The target is an addiction module antitoxin from Campylobacterales.

Target sequence: MLDIYYENSFKADYKKLVKQGFDIDLLSTAIEYLINKIELPKKYKNHSLTGSFKGYFDCHLKPDCVLIYKIENNTLYLVRIGSHSNLFKSYK

Starting nanobody binder, numbered sequentially along the chain: EVQLVESGGGLVQAGGSLRLSCAASGFTGSINITDWYRQAPGKQRVVVASITDFGLIRYSNSVKGRFTISRDNAKNTVYLQMNSLKPEDTAVYYCAAQVRLSSGRGQTYWGQGTQVTVSS

In silico complex, binder last:
């Protein structure tokens, strides 16, 4: 079982999504797979990222909501959550 | 030094309820995450409920809808309300607290555990 770390960027993203009525169960289900080292089902479209996000992963909690994470030193780092366009806008 | 003391375990019949408490003391930082784990005989220790300092609450699928985690910040105490208990909930229950270090990484402290036994 991995340790879990919530980055400050994720905390800010999460608070915004909660105000918009995001279904927290979608996030909790994905975390349960990841923290127990169980491969995410295909519907999540889990894949590694490239470029400025090298070393990170992207999984889709729903079509317009992605979770950006990495696993390092037996720790699951939750980095960002939100729409794909909004999350990658800052890295242009 | 951080100390976590669990209480509220015991023997209960299936369908019954128990409330576990985890009182924290001696910490010099902030507690980022408090988790309830359980370990059944011969099984790995697994998380069943989690509460963060920013309001994210998580449950394992096996307890969702039956267990409720909550926190009283004034008492530095986290609770696990366990309803509709089943024999498969029989385990030693541990609380664990992740404290934020200056490096930004968490260090986890564990309680000694409290036994929960659910008879059929």
């Amino acid at each position: 079982m991995l340790d879990i770390y919530y980055e400050n960027s994720f905390k800010a993203d999460y608070k915004k999504l909660v105000k918009q009525g995001f279904d927290i169960d979608l996030l909790s289900t994905a975390i349960e797979y990841l923290i127990n080292k169980i491969e995410l089902p295909k519907k999540y479209k889990n894949h590694s990222l490239t470029g400025s996000f090298k070393g990170y992963f992207d999984c889709h909690l729903k079509p317009d909501c992605v979770l950006i994470y990495k696993i390092e030193n037996n720790t699951l780092y939750l980095v960002r959550i939100g729409s794909h366009s909004n999350l990658f806008k800052s890295y242009k | 030094e951080v100390q976590l003391v669990e209480s509220g375990g015991g023997l209960v019949q299936a369908g019954g309820s128990l409330r576990l408490s985890c009182a924290a003391s001696g910490f010099t930082g902030s507690i980022n995450i408090t988790d309830w784990y359980r370990q059944a005989p011969g099984k790995q220790r697994v998380v069943v409920a989690s509460i963060t300092d920013f309001g994210l609450i998580r449950y394992s699928n096996s307890v969702k809808g039956r267990f409720t985690i909550s926190r009283d910040n004034a008492k530095n105490t986290v609770y696990l309300q366990m309803n509709s208990l089943k024999p498969e909930d029989t385990a030693v229950y541990y609380c664990a607290a992740q404290v934020r270090l200056s490096s930004g990484r968490g260090q986890t402290y564990w309680g000694q555990g409290t036994q929960v036994t659910v008879s059929s």

All structures and outcomes here are computed predictions, and none has been checked by experiment.

Problem: In the binder's CDR2, G55 grazes target Y14, while R58 rests against target S28 and I31 and forms a salt bridge with E32. Is G55->S + R58->Q likely to harm binding?

Solution: Yes, it is predicted to be harmful, and the start remains the working design. The mutant has no reliable binding pose. Losing the salt bridge may matter, but the two substitutions cannot be separated here.

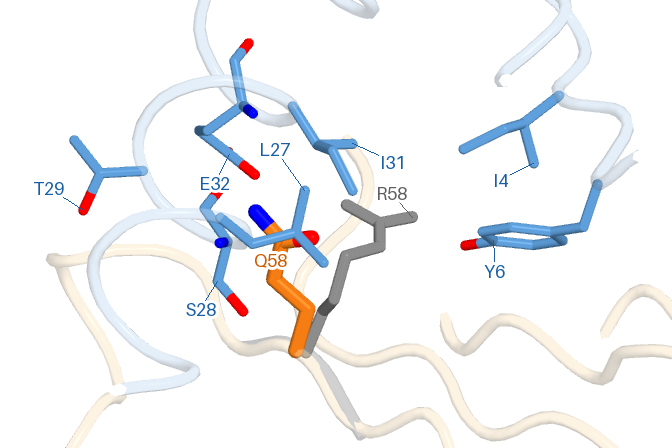
R58->Q overlaid on the earlier pose near target S28, I31 and E32, with the old side chain gray, the new one orange and target residues blue. Throughout, dashed lines are the polar contacts of just the one model drawn; the text goes by what most predictions agree on, which may be fewer bonds.

Problem: Binder F54, in CDR2, nestles among target Y6, F10, K11 and Y14. Does F54->Y leave affinity intact?

Solution: Yes, predicted affinity is about the same, and the working design is unchanged. The pose differs, however: tyrosine hydrogen-bonds to target H60 and touches V66, H84 and L87. The tie therefore does not show that the original site accepts a hydroxyl.

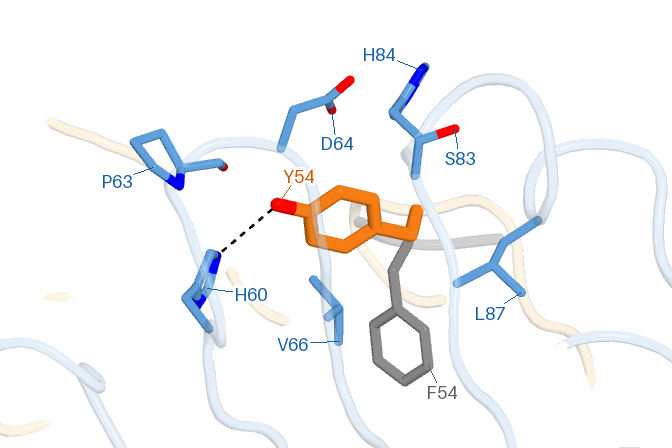
F54->Y, with the old binder overlaid on the new pose near target H60, V66, H84 and L87.

Problem: R58->K changes the binder residue that meets target S28, I31 and E32. Does this mutant bind more tightly or more loosely than the working design?

Solution: More loosely, by prediction, with no dependable pose. Lysine keeps the positive charge, so arginine's longer reach and flat guanidinium group probably matter against this helix.

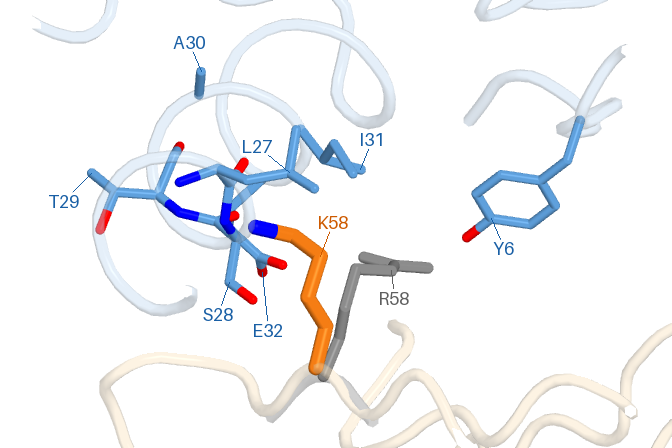
R58->K beside target S28, I31 and E32.

Problem: Binder D53, in CDR2, forms a salt bridge with target K11. If D53->N is made, does binding suffer?

Solution: Yes, modelled binding suffers, and the binder's placement becomes uncertain. Asparagine is similar in size but neutral, which points to the negative charge as the useful feature.

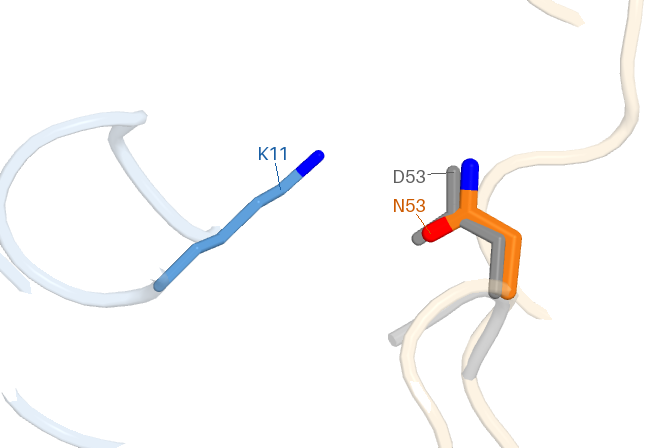
D53->N beside target K11.

Problem: G55->P puts proline in place of the CDR2 glycine that brushes target Y14. Is it likely to be harmful?

Solution: Yes, harm is predicted, and no clear pose emerges. So faint a contact explains little. The loop may need a backbone shape that glycine adopts easily and proline's ring prevents.

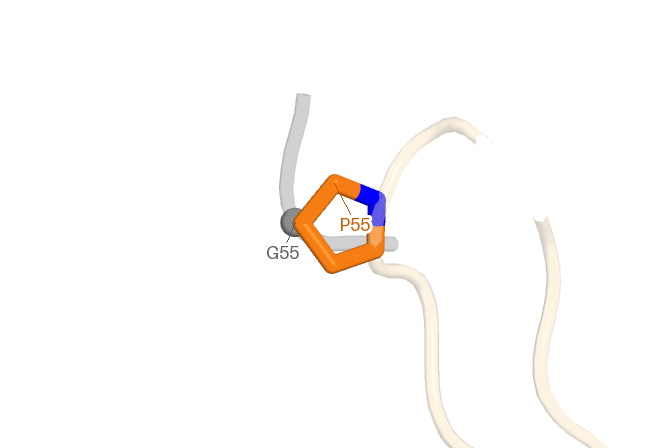
G55->P, with no target residue near enough to draw.

Problem: D53->Y swaps the binder's charged partner of target K11 for an aromatic ring. Does affinity stay intact?

Solution: No, predicted affinity drops, and the pose is unresolved. Both a small and a large neutral replacement fare worse, supporting the idea that the salt bridge matters.

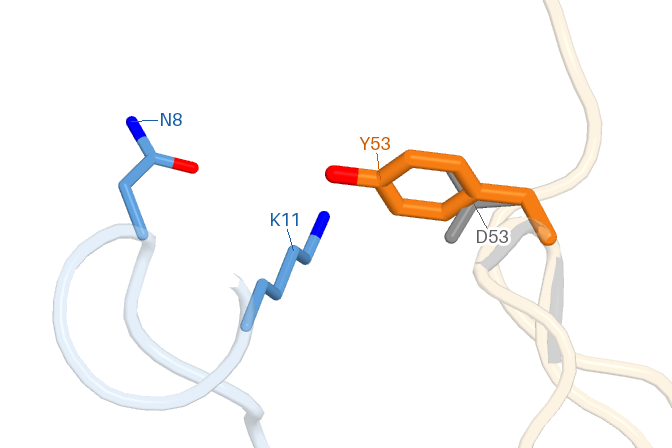
D53->Y near target N8 and K11.

Problem: Binder I33, in CDR1, lies against I4 and Y6 on a target strand. Does the I33->V mutant bind more tightly or more loosely?

Solution: More tightly, as computed, and it becomes the working design. Valine keeps the contact with target Y6 but loses I4, and binder Y37 no longer touches target M1. These losses do not explain the gain, though a smaller side chain may sit more comfortably.

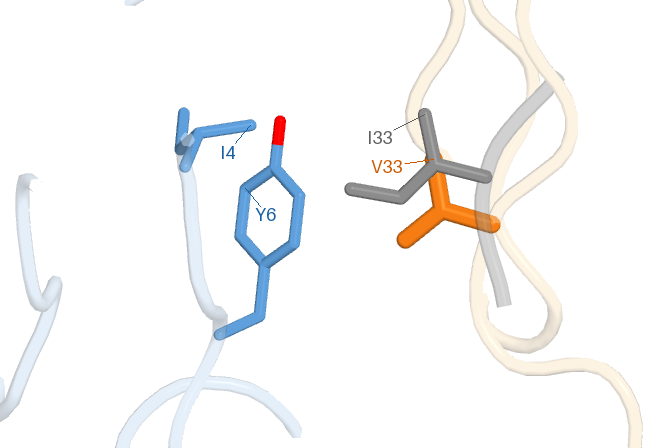
I33->V beside target I4 and Y6.

Problem: Binder F54 contacts target Y6, F10, K11 and Y14. Binder R58 now hydrogen-bonds to target Y6, touches I31 and pairs with E32. If F54->V + R58->M is made, does binding suffer?

Solution: Yes, predicted binding suffers greatly, leaving no trustworthy pose. Removing an aromatic ring and a charge together plausibly weakens two anchors, though the share of each is unknown.

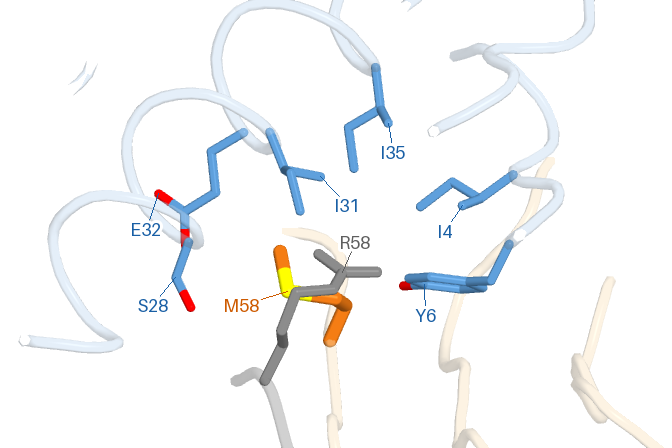
R58->M near target Y6, I31 and E32.

Problem: Binder R100, in CDR3, leans on target Y5 and hydrogen-bonds to it, but also sits near the positive charge of target K11. Is R100->F likely to harm binding?

Solution: Yes, weaker binding is expected, and the mutant cannot be placed reliably. Any relief from charge repulsion seems outweighed by exchanging a flexible, polar side chain for a rigid, hydrophobic ring.

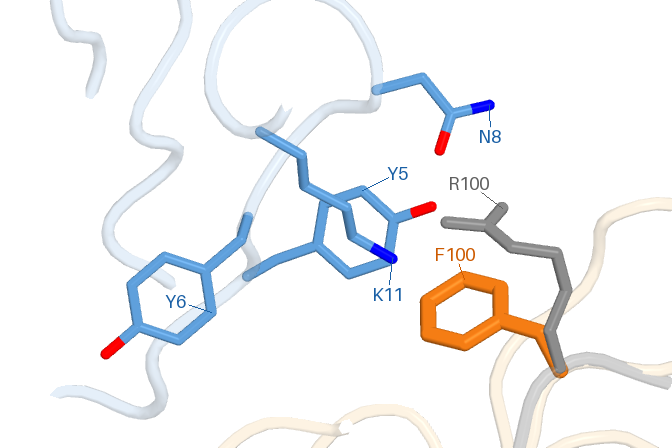
R100->F near target Y5 and K11.

Problem: F54->I offers target Y6, F10, K11 and Y14 a branched side chain in place of the binder's ring. Does it leave affinity intact?

Solution: No, computed affinity falls, without a settled pose. Hydrophobicity alone appears insufficient, as this aromatic patch probably suits a broad, flat partner.

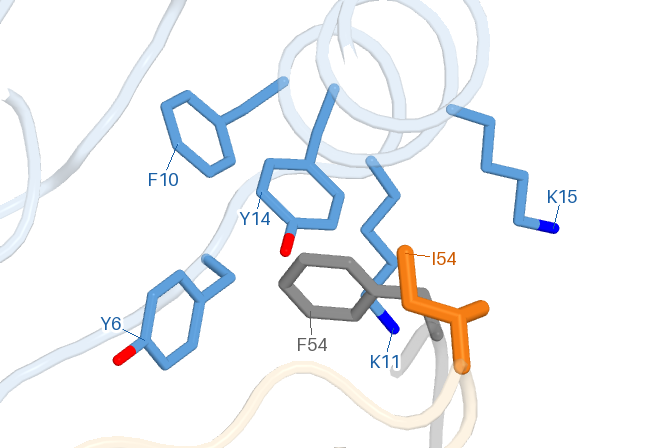
F54->I among target Y6, F10, K11 and Y14.

Problem: Binder G106, in CDR3, makes no consistent contact with the target. Does G106->I make binding tighter or looser?

Solution: Tighter, in the prediction, so the substitution joins the working design. Isoleucine lies against target Y5, probably adding hydrophobic contact where glycine has no side chain to offer.

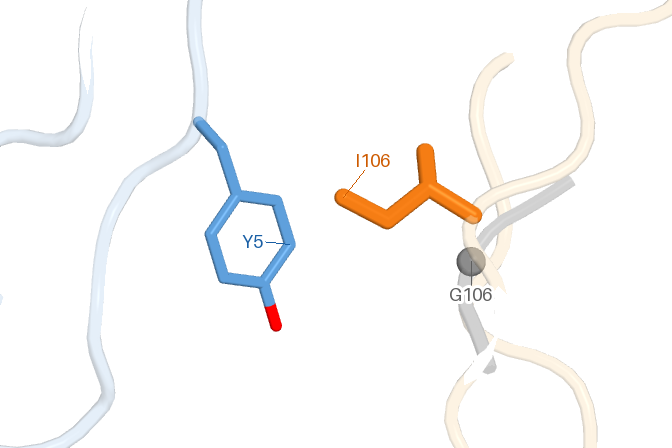
G106->I beside target Y5.

Problem: Binder L56, in CDR2, touches target Y6, Y14 and L27. If L56->Y is made, does binding suffer?

Solution: No, modelled binding improves, and the substitution is carried forward. Tyrosine keeps those contacts, reaches target I24 and I31, and hydrogen-bonds to S28. Its ring probably covers the hydrophobic surface more fully while its hydroxyl finds a polar partner. Nearby, binder R58 gives up its hydrogen bond to target Y6 and regains contact with S28.

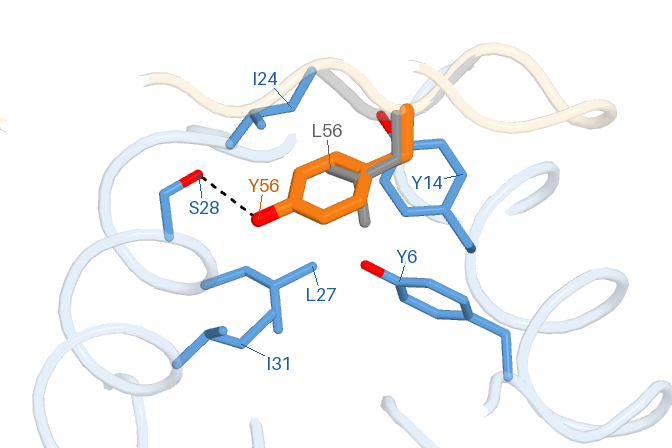
L56->Y among target Y6, Y14, I24, L27, S28 and I31.

Problem: Binder T52, in CDR2, touches target Y6, while binder R100 contacts and hydrogen-bonds to target Y5. Is T52->A + R100->K likely to be harmful?

Solution: No, it is predicted to be beneficial, and both substitutions enter the working design. Alanine still meets target Y6, lysine only skims Y5, and binder R58 loses contact with target S28. The contacts do not account for the improvement, and neither substitution can be credited alone.

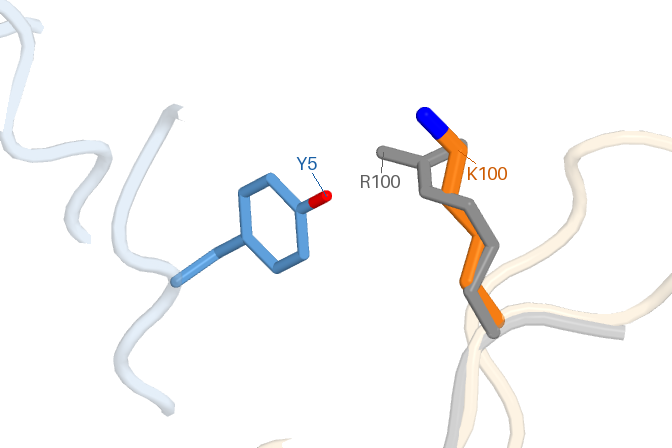
R100->K beside target Y5.

Problem: F54->R replaces the binder ring that meets target Y6, F10, K11 and Y14. Does affinity remain intact?

Solution: No, predicted affinity drops sharply, and no convincing pose remains. Arginine would bring a positive charge into a largely hydrophobic site next to target K11, which is probably costly on both counts.

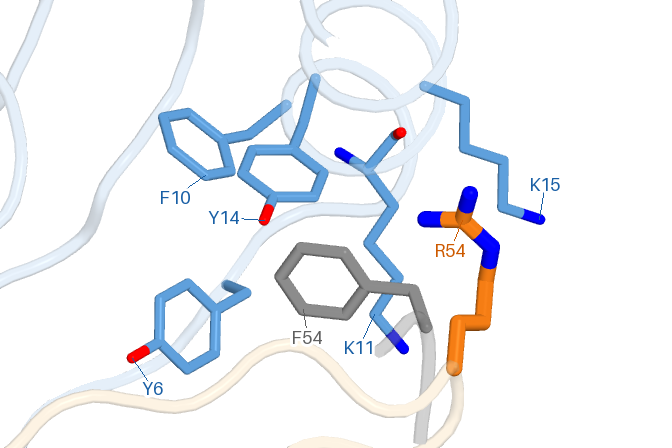
F54->R among target Y6, F10, K11, Y14 and K15.

Problem: Binder Y56 contacts target Y6, Y14, I24, L27 and I31 and hydrogen-bonds to S28, while binder R58 now touches only target I31. Does Y56->L + R58->I bind more tightly or more loosely than the working design?

Solution: More loosely, as modelled. Leucine retains only target Y6, Y14 and L27, and isoleucine touches S28 and I31. Binder N32 gains contact with target Y5 and a hydrogen bond to the Y6 backbone, and binder V33 reaches target I4. However, binder K64 loses its salt bridge to target D25, and binder Q98 its hydrogen bond to the target I4 backbone. Undoing the favorable tyrosine substitution probably contributes, but the effect of R58->I is not isolated.

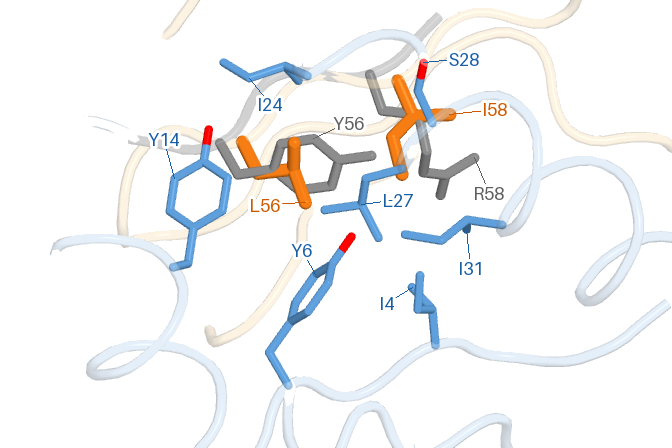
Y56->L + R58->I near target Y6, Y14, I24, L27, S28 and I31.

Problem: Binder A52 touches target Y6, and binder Y56 spans target Y6, Y14 and the helix from I24 to I31. If A52->S + Y56->A is made, does binding suffer?

Solution: Yes, predicted binding suffers badly, and the pose is uncertain. Alanine cannot match tyrosine's reach or hydrogen bond, a plausible cause, although the more polar serine may also contribute.

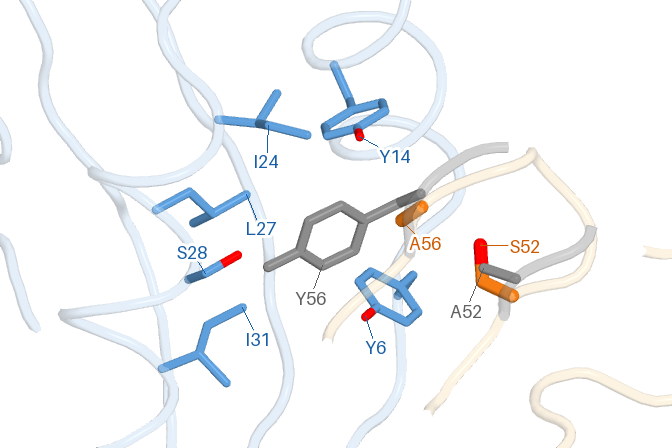
A52->S + Y56->A near target Y6, Y14, I24, L27, S28 and I31.

The best design in the series carries I33->V + T52->A + L56->Y + R100->K + G106->I. It is predicted to bind far better than the start, with a confidently modelled interface.

Final sequence: EVQLVESGGGLVQAGGSLRLSCAASGFTGSINVTDWYRQAPGKQRVVVASIADFGYIRYSNSVKGRFTISRDNAKNTVYLQMNSLKPEDTAVYYCAAQVKLSSGRIQTYWGQGTQVTVSS

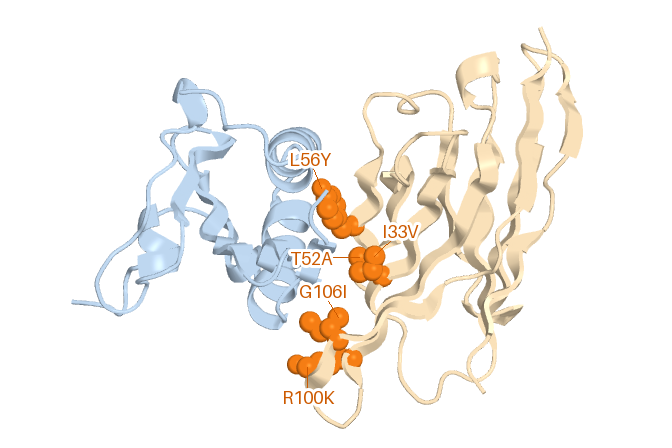
The whole final complex, with the target pale blue, the binder pale orange and side chains that differ from the start as orange spheres.

Against this target, the predictions favor an interface carried by CDR2, with two aromatic side chains around target Y6 and Y14. Binder F54 also meets target F10 and K11, while binder Y56 extends along the target helix and hydrogen-bonds to S28. Around them, the favored binder has a negative charge at 53 facing target K11, glycine at 55 and arginine at 58, although that arginine has no salt bridge in the final model.

Along the target strand, the predictions favor compact hydrophobic binder residues, V33 and A52, against target Y6, and the larger binder I106 against target Y5. Binder A52 and K100 are supported only as a pair. At the edges, binder K64 pairs with target D25, binder Q98 hydrogen-bonds to the target I4 backbone, and binder V46 and V47 touch target M1.

The predictions argue against aliphatic or positively charged side chains at binder position 54, where even tyrosine changes the pose. They also disfavor neutralizing 53, putting proline at 55, shrinking 56, exchanging arginine for lysine at 58 and placing phenylalanine at 100.